Redesigning a small helical binder against a DUF86 domain protein

The target is a DUF86 domain-containing protein, and the binder is a minibinder of 88 residues built from three helices. The structures and outcomes here are all computed: each reported change in binding is a prediction, not a measurement.

Target sequence: MKKERTCKMFIEDIIVSINKIEEYIKDFSYEKFNSNEMVVDAVIRNFEIIGEAVNNIPKEIHDKDNNIPWKEMKGLRNMVLHEYFGIDKSIIWEIANKDLAEVKPKIKLLLKSLK

Starting design: SKTLYDRVVDAIKDVFERKMTELGKYNPEDPLSLFSPEERILFLEALQEIMEYFDDIEDEGIELTEEEIEAAIEEFFERFIEKLKELQ

A model of the two together, with the target as the first chain:
């Protein structure tokens, strides 16, 4: 019971961070995103939060829902290294603008299943 | 306090700077700017190997000292450097 409550908090953190990313890039084009270093940094910060939250969710919960790309989501915390090494921001943009929107409803269904 | 992940990220930056400076391939303004496209691919593969190794360490609950973290990362970079030499 206490472990499930802690797990729900990490799942909620993922949803909150996805919502923040969506707000930060609302109505952005890639060109606007690529030229706005403050927004890029904020998106990467939330990628780290998502990846760390996934790392704190028990593996048995990961196994319960195979529709969620847990390994790829944990890997989002590595985007700070991609930024430091000057890797193309188009990958960051695609994740922020497209891929997370596909994941969010799956995360919300998982949260409901634990209540 | 710093997580294993935070310590690993810091160590990667430190070891990269040191090793690439020794090779004359380090630019603090743009760390990969002195790499060819092929060299960048090799570096990204090495970086992925490093992160996968430490993900496994973290999953197993193994605690490493700062010295052990740095030594592991140096070993990965030495293998990367050998691959760079093979491209020449």
């Amino acid at each position: 019971m206490k472990k499930e409550r802690t797990c729900k908090m990490f799942i909620e953190d993922i949803i909150v961070s996805i919502n923040k990313i969506e707000e930060y890039i609302k109505d952005f084009s890639y060109e606007k995103f690529n030229s706005n270093e403050m927004v890029v940094d904020a998106v990467i910060r939330n990628f780290e939060i998502i990846g760390e939250a996934v790392n704190n969710i028990p593996k048995e919960i990961h196994d319960k829902d195979n529709n969620i790309p847990w390994k790829e989501m944990k890997g989002l915390r590595n985007m700070v290294l991609h930024e430091y090494f000057g890797i193309d921001k188009s990958i960051i943009w695609e994740i922020a603008n497209k891929d997370l929107a596909e994941v969010k409803p799956k995360i919300k269904l998982l949260l409901k299943s634990l209540k | 306090s710093k997580t294993l992940y935070d310590r690993v990220v810091d160590a990667i930056k430190d070891v990269f700077e040191r090793k690439m400076t020794e090779l004359g391939k380090y630019n603090p303004e743009d760390p990969l700017s002195l790499f060819s496209p092929e060299e960048r691919i090799l570096f990204l593969e090495a970086l992925q190997e490093i992160m996968e190794y430490f993900d496994d360490i973290e999953d197993e609950g193994i605690e490493l000292t700062e010295e052990e973290i740095e030594a592991a990362i140096e070993e990965f970079f030495e293998r990367f450097i050998e691959k760079l030499k093979e491209l020449q």

The starting design lays its first two helices against helical parts of the target, while its third helix faces away. The centre of the contact is greasy. Binder residues I12, F16, F43 and L47, with P31 and L32 from the loop between the helices, gather around the target's F85, and V9 and M51 reach L81. L44 covers I87, in a target loop. The rim is polar: binder residues D55, E58 and D59 pair with the target's positive K74 and R77, and E58 also hydrogen-bonds to N55, although it sits near the like-charged E52. At the other end of the contact, Y5 lies on R77 and its side chain hydrogen-bonds to that residue's backbone.

The first design carries I12V/Y26F. I12, on helix 1, packs against the target's L81 and F85; Y26, in the loop, only grazes Y84. Predicted binding is essentially unchanged, so the starting design remains the best so far. V12 keeps both contacts and F26 still grazes Y84. Valine is a slightly smaller version of isoleucine, which probably explains why so little changes.

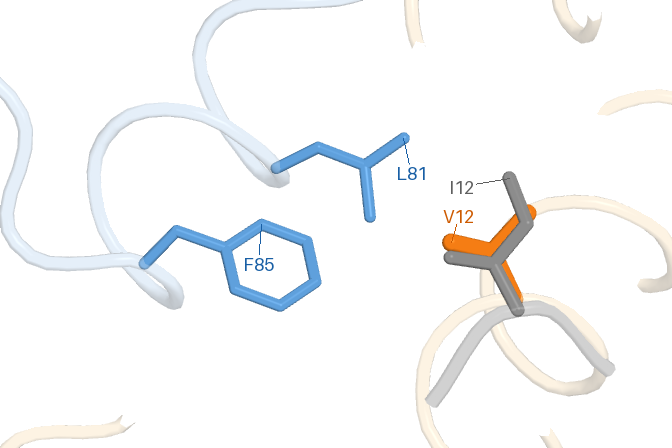
Close-up of I12V with target residues L81 and F85; the old side chain is gray, the new one orange and the target's residues blue. Dashes in these pictures mark polar contacts in a single prediction; the text goes by what most predictions agree on, which may be fewer bonds.

The next design pairs I12V with D30E, again on the starting design. D30 is a loop residue with no steady contact to the target. This too is predicted to leave binding about where it was, and it is not carried forward. V12 now touches F85 but not L81, while the neighbouring K13 picks up L81, which may compensate. E30 keeps the same charge and still touches nothing.

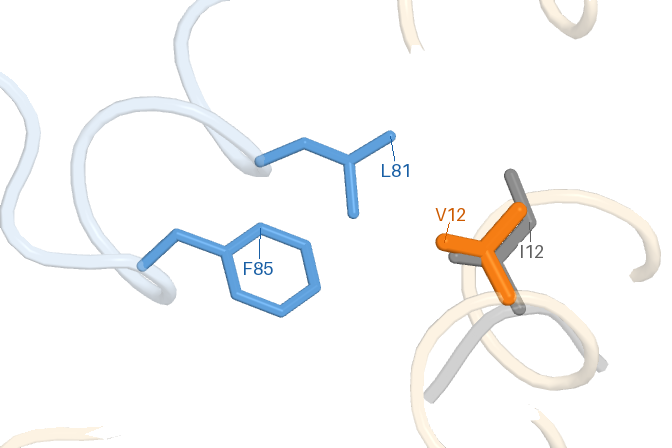
Close-up of I12V, here made together with D30E, with target residues L81 and F85.

F16N/L32P changes two residues that both pack on F85, one from helix 1 and one from the loop. The design is predicted to weaken binding, and the starting design stays the best so far. N16 and P32 still touch F85, and binder residue R40 gains a hydrogen bond to the backbone of G86. A likely reason for the loss is that polar asparagine suits a greasy neighbour poorly, though the effect of L32P cannot be separated from it.

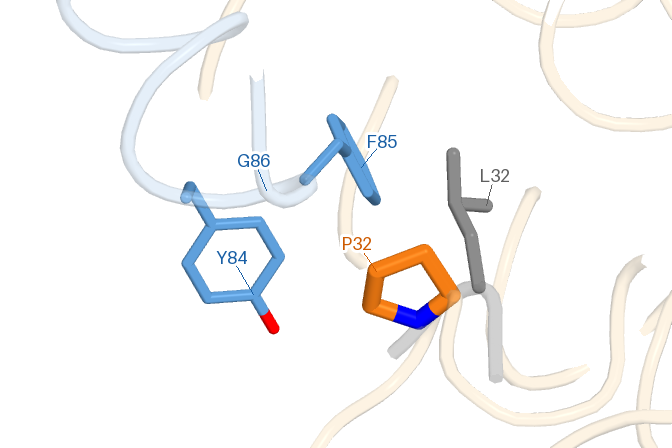
Close-up of L32P, made together with F16N, with target residues Y84, F85 and G86.

I12V/K13I/Y26F/L44I brings back two earlier substitutions and adds two. K13, on helix 1, lies against Y84 through its long side chain; L44, on helix 2, packs on I87. This design is predicted to strengthen binding and becomes the best so far. I13 reaches both L81 and Y84, I44 keeps I87, and E17 gains a hydrogen bond to Y84. Since I12V/Y26F alone changes little, the gain probably depends on K13I, L44I or both; a greasy side chain at 13 should suit L81 and Y84 better than a charged one.

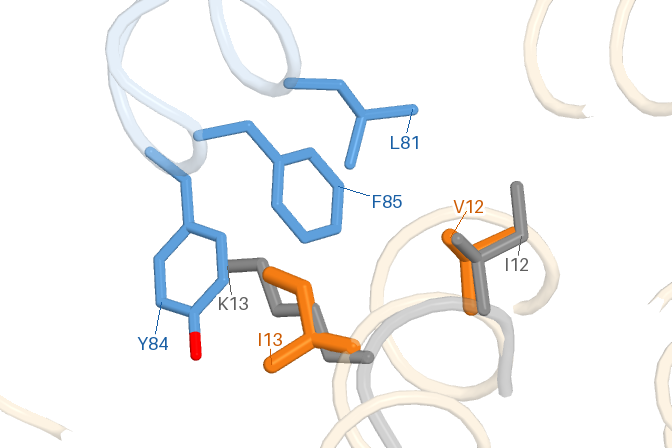
Close-up of I12V and K13I with target residues L81, Y84 and F85.

From this new best, F16L/E17D/L32A/F43Y alters three residues that pack on F85, plus E17, which hydrogen-bonds to Y84. Binding is predicted to weaken greatly, so nothing is kept. The model does not settle on a reliable placement for this design, and its new contacts cannot be read. Most of the changes trim side chains or add polarity around F85, which may loosen the greasy centre, but no single one can be blamed.

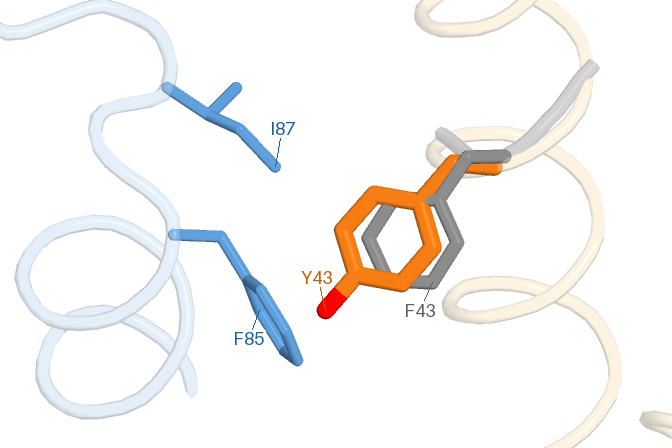
Close-up of F43Y, with the variant laid onto the earlier design's pose, beside target residues F85 and I87.

F16W/E17M/F43L/E58H also works on the centre, and extends to the rim. F16 and F43 pack on F85, E17 hydrogen-bonds to Y84, and E58 bonds to N55 and forms salt bridges with K74 and R77. The design is predicted to weaken binding by a wide margin, leaving the best design so far in place. W16 and L43 still touch F85, and H58 holds N55, but both salt bridges vanish, M17 merely brushes Y84, and I13 loses L81. Removing a negative charge that faces two positive residues is a plausible part of the cost.

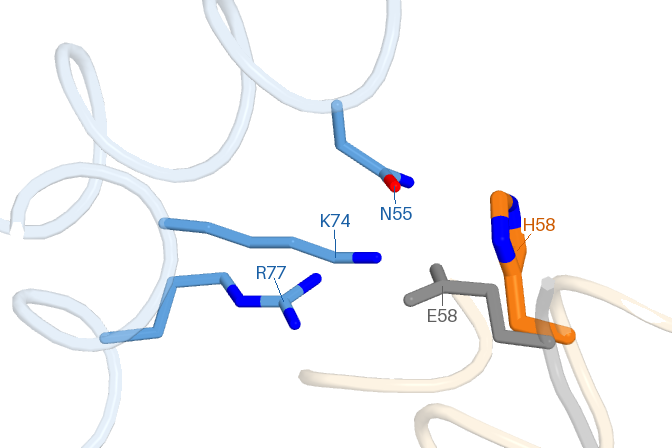
Close-up of E58H with target residues N55, K74 and R77.

T3N/D55S moves to the edges. T3, near the start of the binder, just touches E52; D55, on helix 2, makes a salt bridge with R77. Predicted binding holds steady, and the design is set aside. N3 sits much as T3 did, and S55 swaps the salt bridge for a hydrogen bond to K74, while Y5 adds one to N78. These new polar contacts may offset the lost charge pair.

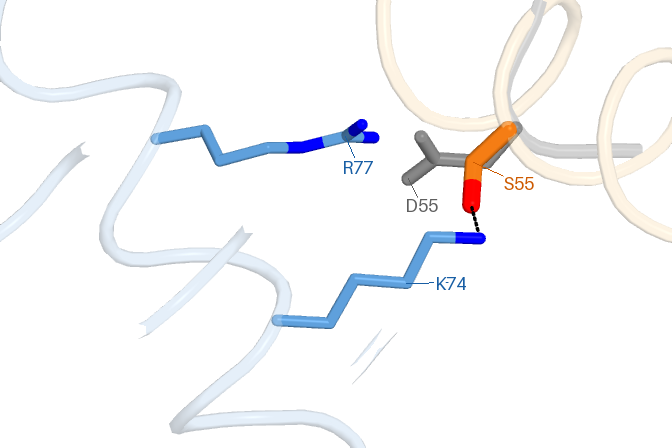
Close-up of D55S with target residues K74 and R77.

Y5M/D6E changes neighbours on helix 1. Y5 packs on R77 and its side chain hydrogen-bonds to the backbone of R77 and N78; D6 has no steady partner. The pair is predicted to strengthen binding, and it is carried forward as the best design so far. M5 still packs on R77 without the hydrogen bonds, E6 comes within loose reach of R45, and T3 now packs on E52. Glutamate's extra length may bring its negative charge nearer to the positive R45, but the gain cannot be assigned to either substitution.

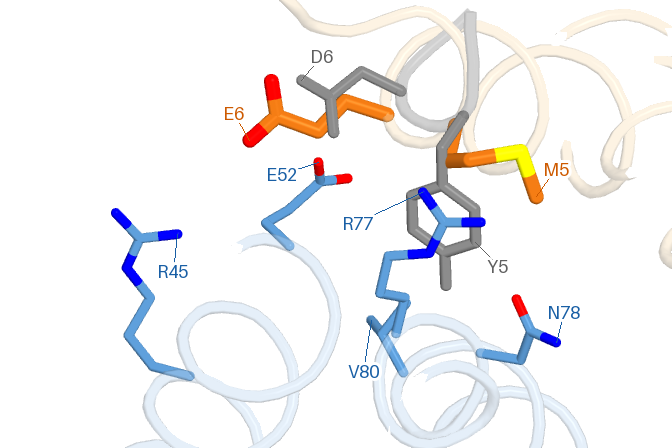
Close-up of Y5M and D6E with target residues R45, E52, R77, N78 and V80.

E17M/F43I/M51L/E58D is built on that design. E17 packs on and hydrogen-bonds to Y84, F43 packs on F85, M51 touches N78 and L81, and E58 bonds to N55 and pairs with R77. Binding is predicted to drop sharply, and the previous best stands. M17 and I43 lose their steady contacts, L51 keeps its own, and D58 retains R77 but not N55. Aspartate is one carbon shorter than glutamate, which may be why it cannot serve both partners.

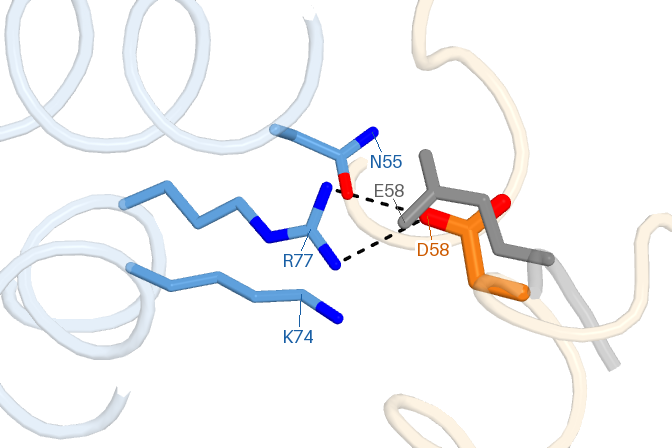
Close-up of E58D with target residues N55, K74 and R77.

In S1E/P31Y, S1 touches nothing on the target, while P31 packs on Y84 and F85 from the loop. The design is predicted to weaken binding severely and is dropped. Yet Y31 keeps both contacts and even gains a hydrogen bond to Y84, and E1 remains free. The contacts do not explain this result.

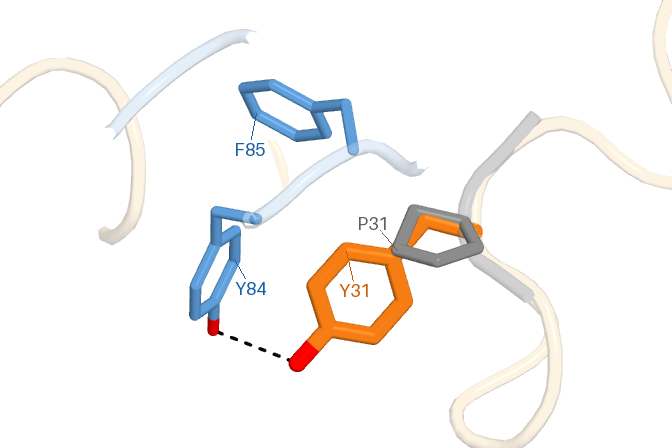
Close-up of P31Y with target residues Y84 and F85.

S1V/F16W/L32P/I44L includes three interface positions: F16 packs on F85, L32 on F85 and I87, and I44 on I87. The outcome is another large predicted loss, with no change to the best design so far. W16 and L44 keep their contacts, but P32 lets go of I87, and T3, P31 and L47 each lose a contact elsewhere. Tryptophan's bulk may disturb the packing around it, though the four substitutions cannot be told apart.

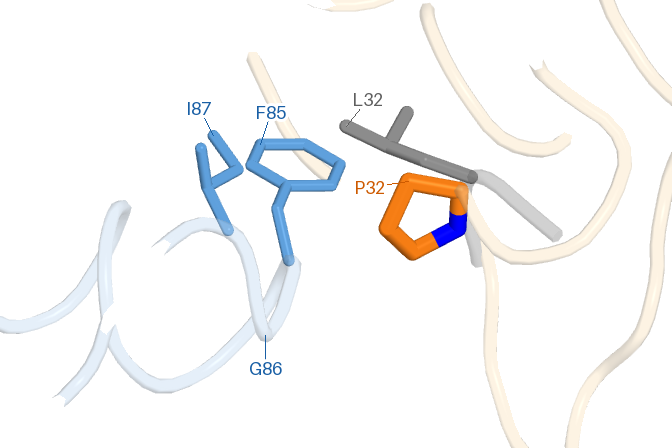
Close-up of L32P, made with S1V, F16W and I44L, with target residues F85, G86 and I87.

L32V/E58S is a smaller combination. L32 packs on F85 and I87; E58 hydrogen-bonds to N55 and pairs with R77. Much weaker binding is predicted, and the substitutions are not kept. V32 holds F85 only, S58 barely meets N55, and L47 loses L81. Serine is short and uncharged, so it cannot replace the salt bridge, which probably contributes.

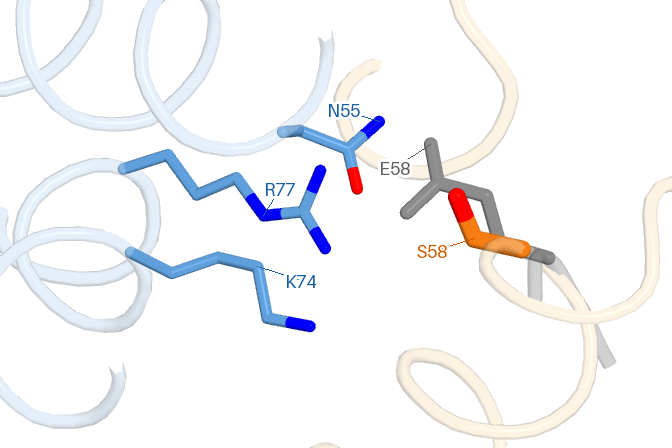
Close-up of E58S with target residues N55, K74 and R77.

F43W/D55W puts two tryptophans on helix 2, where F43 packs on F85 and D55 pairs with R77. It is predicted to weaken binding strongly, and the best design so far is unchanged. W43 still packs on F85, while W55 leaves R77 for G75 and N78; T3 and M5 also lose their contacts. Bulky, neutral tryptophan gives up the charge pair at 55 and may push the neighbouring surfaces out of place.

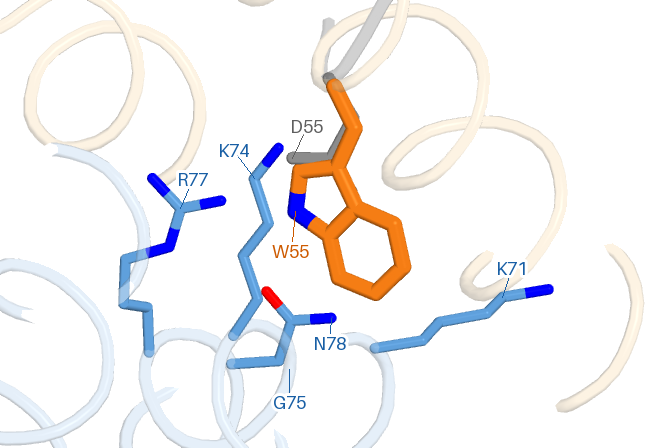
Close-up of D55W with target residues K71, K74, G75, R77 and N78.

L4F/V9I returns to helix 1. L4 has no steady contact with the target, and V9 packs on V80 and L81. Together they are predicted to strengthen binding, giving a new best design. I9 touches the same two residues, F4 still touches nothing, and V12 loses F85. Isoleucine's extra carbon may fill the greasy site slightly better, but what L4F contributes is unclear.

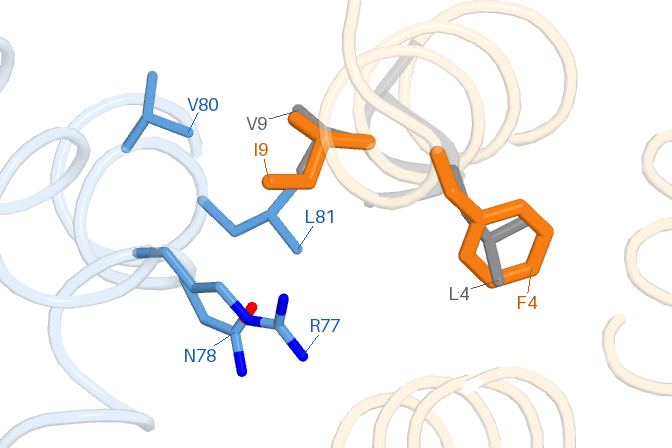
Close-up of L4F and V9I with target residues R77, N78, V80 and L81.

On this design, I44V/E58Y changes two helix 2 residues: I44 packs on I87, and E58 hydrogen-bonds to N55 and pairs with R77. The prediction is a large loss of binding, so neither is carried forward. V44 keeps I87, whereas Y58 packs on N55 without the hydrogen bond or the salt bridge. The missing negative charge is the likelier cause.

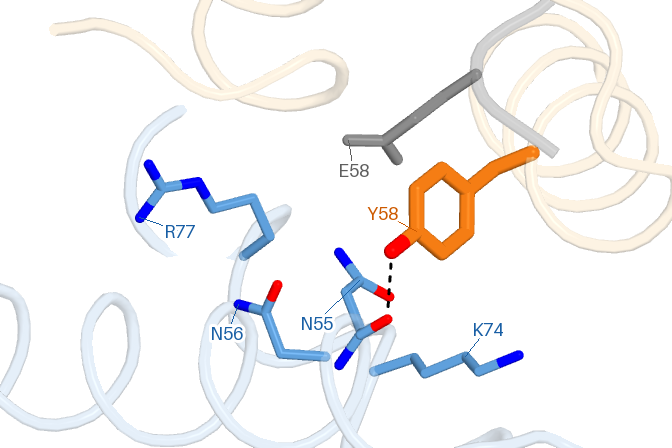
Close-up of E58Y with target residues N55, N56, K74 and R77.

D14E/E29Q/L34N/G61E touches four positions, none in steady contact with the target. Predicted binding barely moves, and the best design so far stays. The new residues make no contacts either, which fits the flat result.

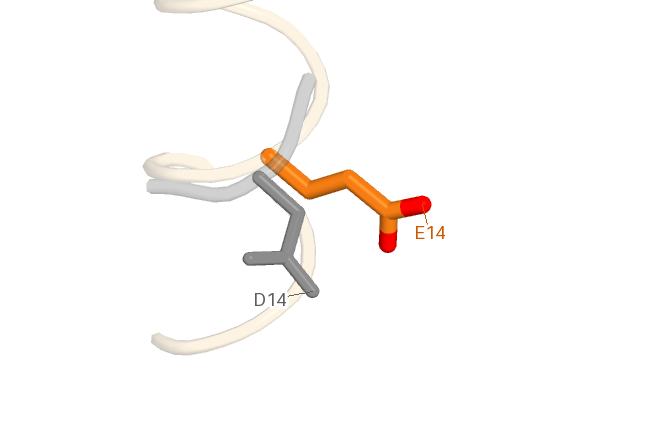
Close-up of D14E, where no target residue is near enough to be drawn.

E78D/F80L lies on helix 3, the helix facing away from the target. Neither residue has a target contact. The design is predicted to bind about as well as its parent and is not adopted. D78 and L80 stay clear of the target, though V12 regains F85, a shift with no visible effect on the outcome.

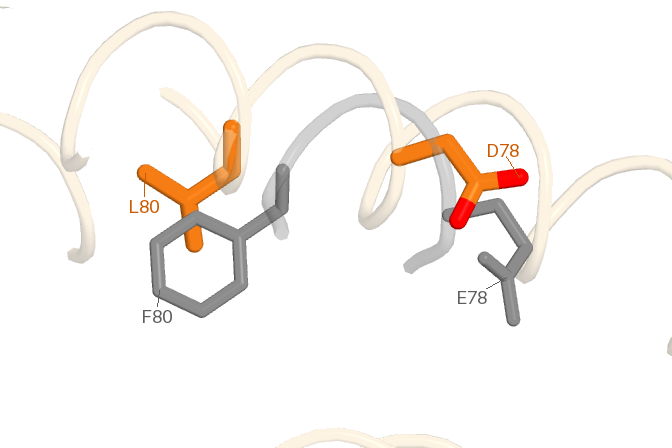
Close-up of E78D and F80L, where no target residue is near enough to be drawn.

L84M/Q88N sits at the far end of the binder, again away from the target. No meaningful change in binding is predicted, and the parent is retained. M84 and N88 make no contacts, and V12 once more touches F85. Mild swaps this far from the interface would be expected to matter little.

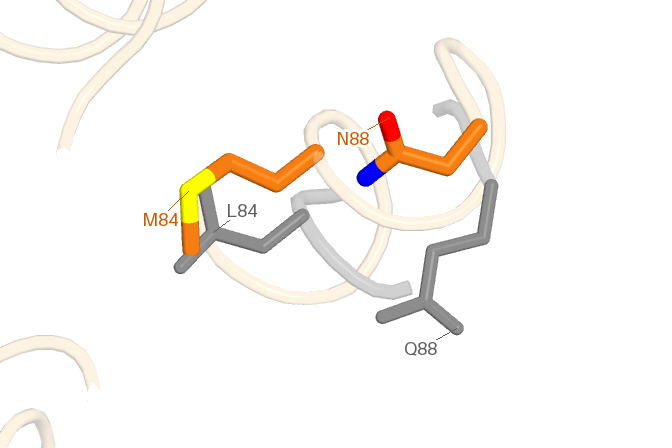
Close-up of L84M and Q88N, where no target residue is near enough to be drawn.

The overall best is therefore the design that gained L4F/V9I, on top of I12V/K13I/Y26F/L44I and Y5M/D6E. It is predicted to bind far more strongly than the starting design. In its model, E6 forms a salt bridge with R45, and T3 both packs on and hydrogen-bonds to E52.

Final design: SKTFMERVIDAVIDVFERKMTELGKFNPEDPLSLFSPEERILFIEALQEIMEYFDDIEDEGIELTEEEIEAAIEEFFERFIEKLKELQ

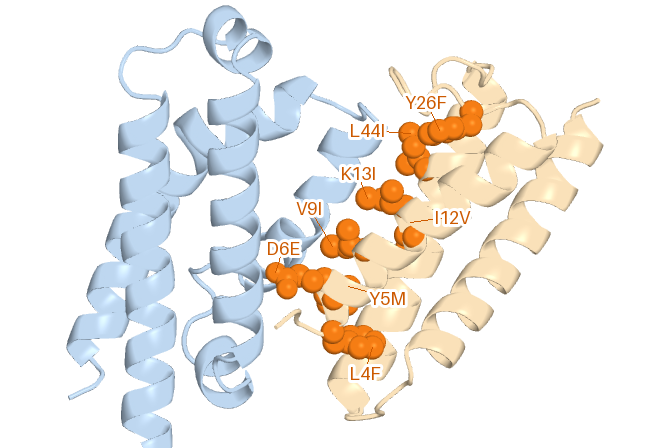
The whole final complex, with the target pale blue, the binder pale orange and the side chains that differ from the start shown as orange spheres.

What does this target want from a binder? The predictions favor a greasy centre around L81, Y84, F85 and I87. On the binder, that means phenylalanine at 16 and 43, leucine at 32 and proline at 31; every design that replaces any of them is predicted to lose, though always alongside other substitutions. Isoleucine looks favorable at 9, 13 and 44, while 12 accepts valine. Contact alone is not enough, since several losing designs still touch F85.

Around that centre, the predictions favor negative charge facing K74 and R77. Glutamate at 58 appears best: histidine, aspartate, serine and tyrosine all occur in designs with large predicted losses, even though E58 sits near the target's E52. Position 55 is more forgiving, accepting serine but perhaps not tryptophan. Glutamate at 17, beside Y84, is also worth keeping, and methionine at 5 with glutamate at 6 suits the R77 and R45 end. What to avoid is trimming or adding polarity at the centre, removing charge at 58, and expecting much from mild swaps on the far side.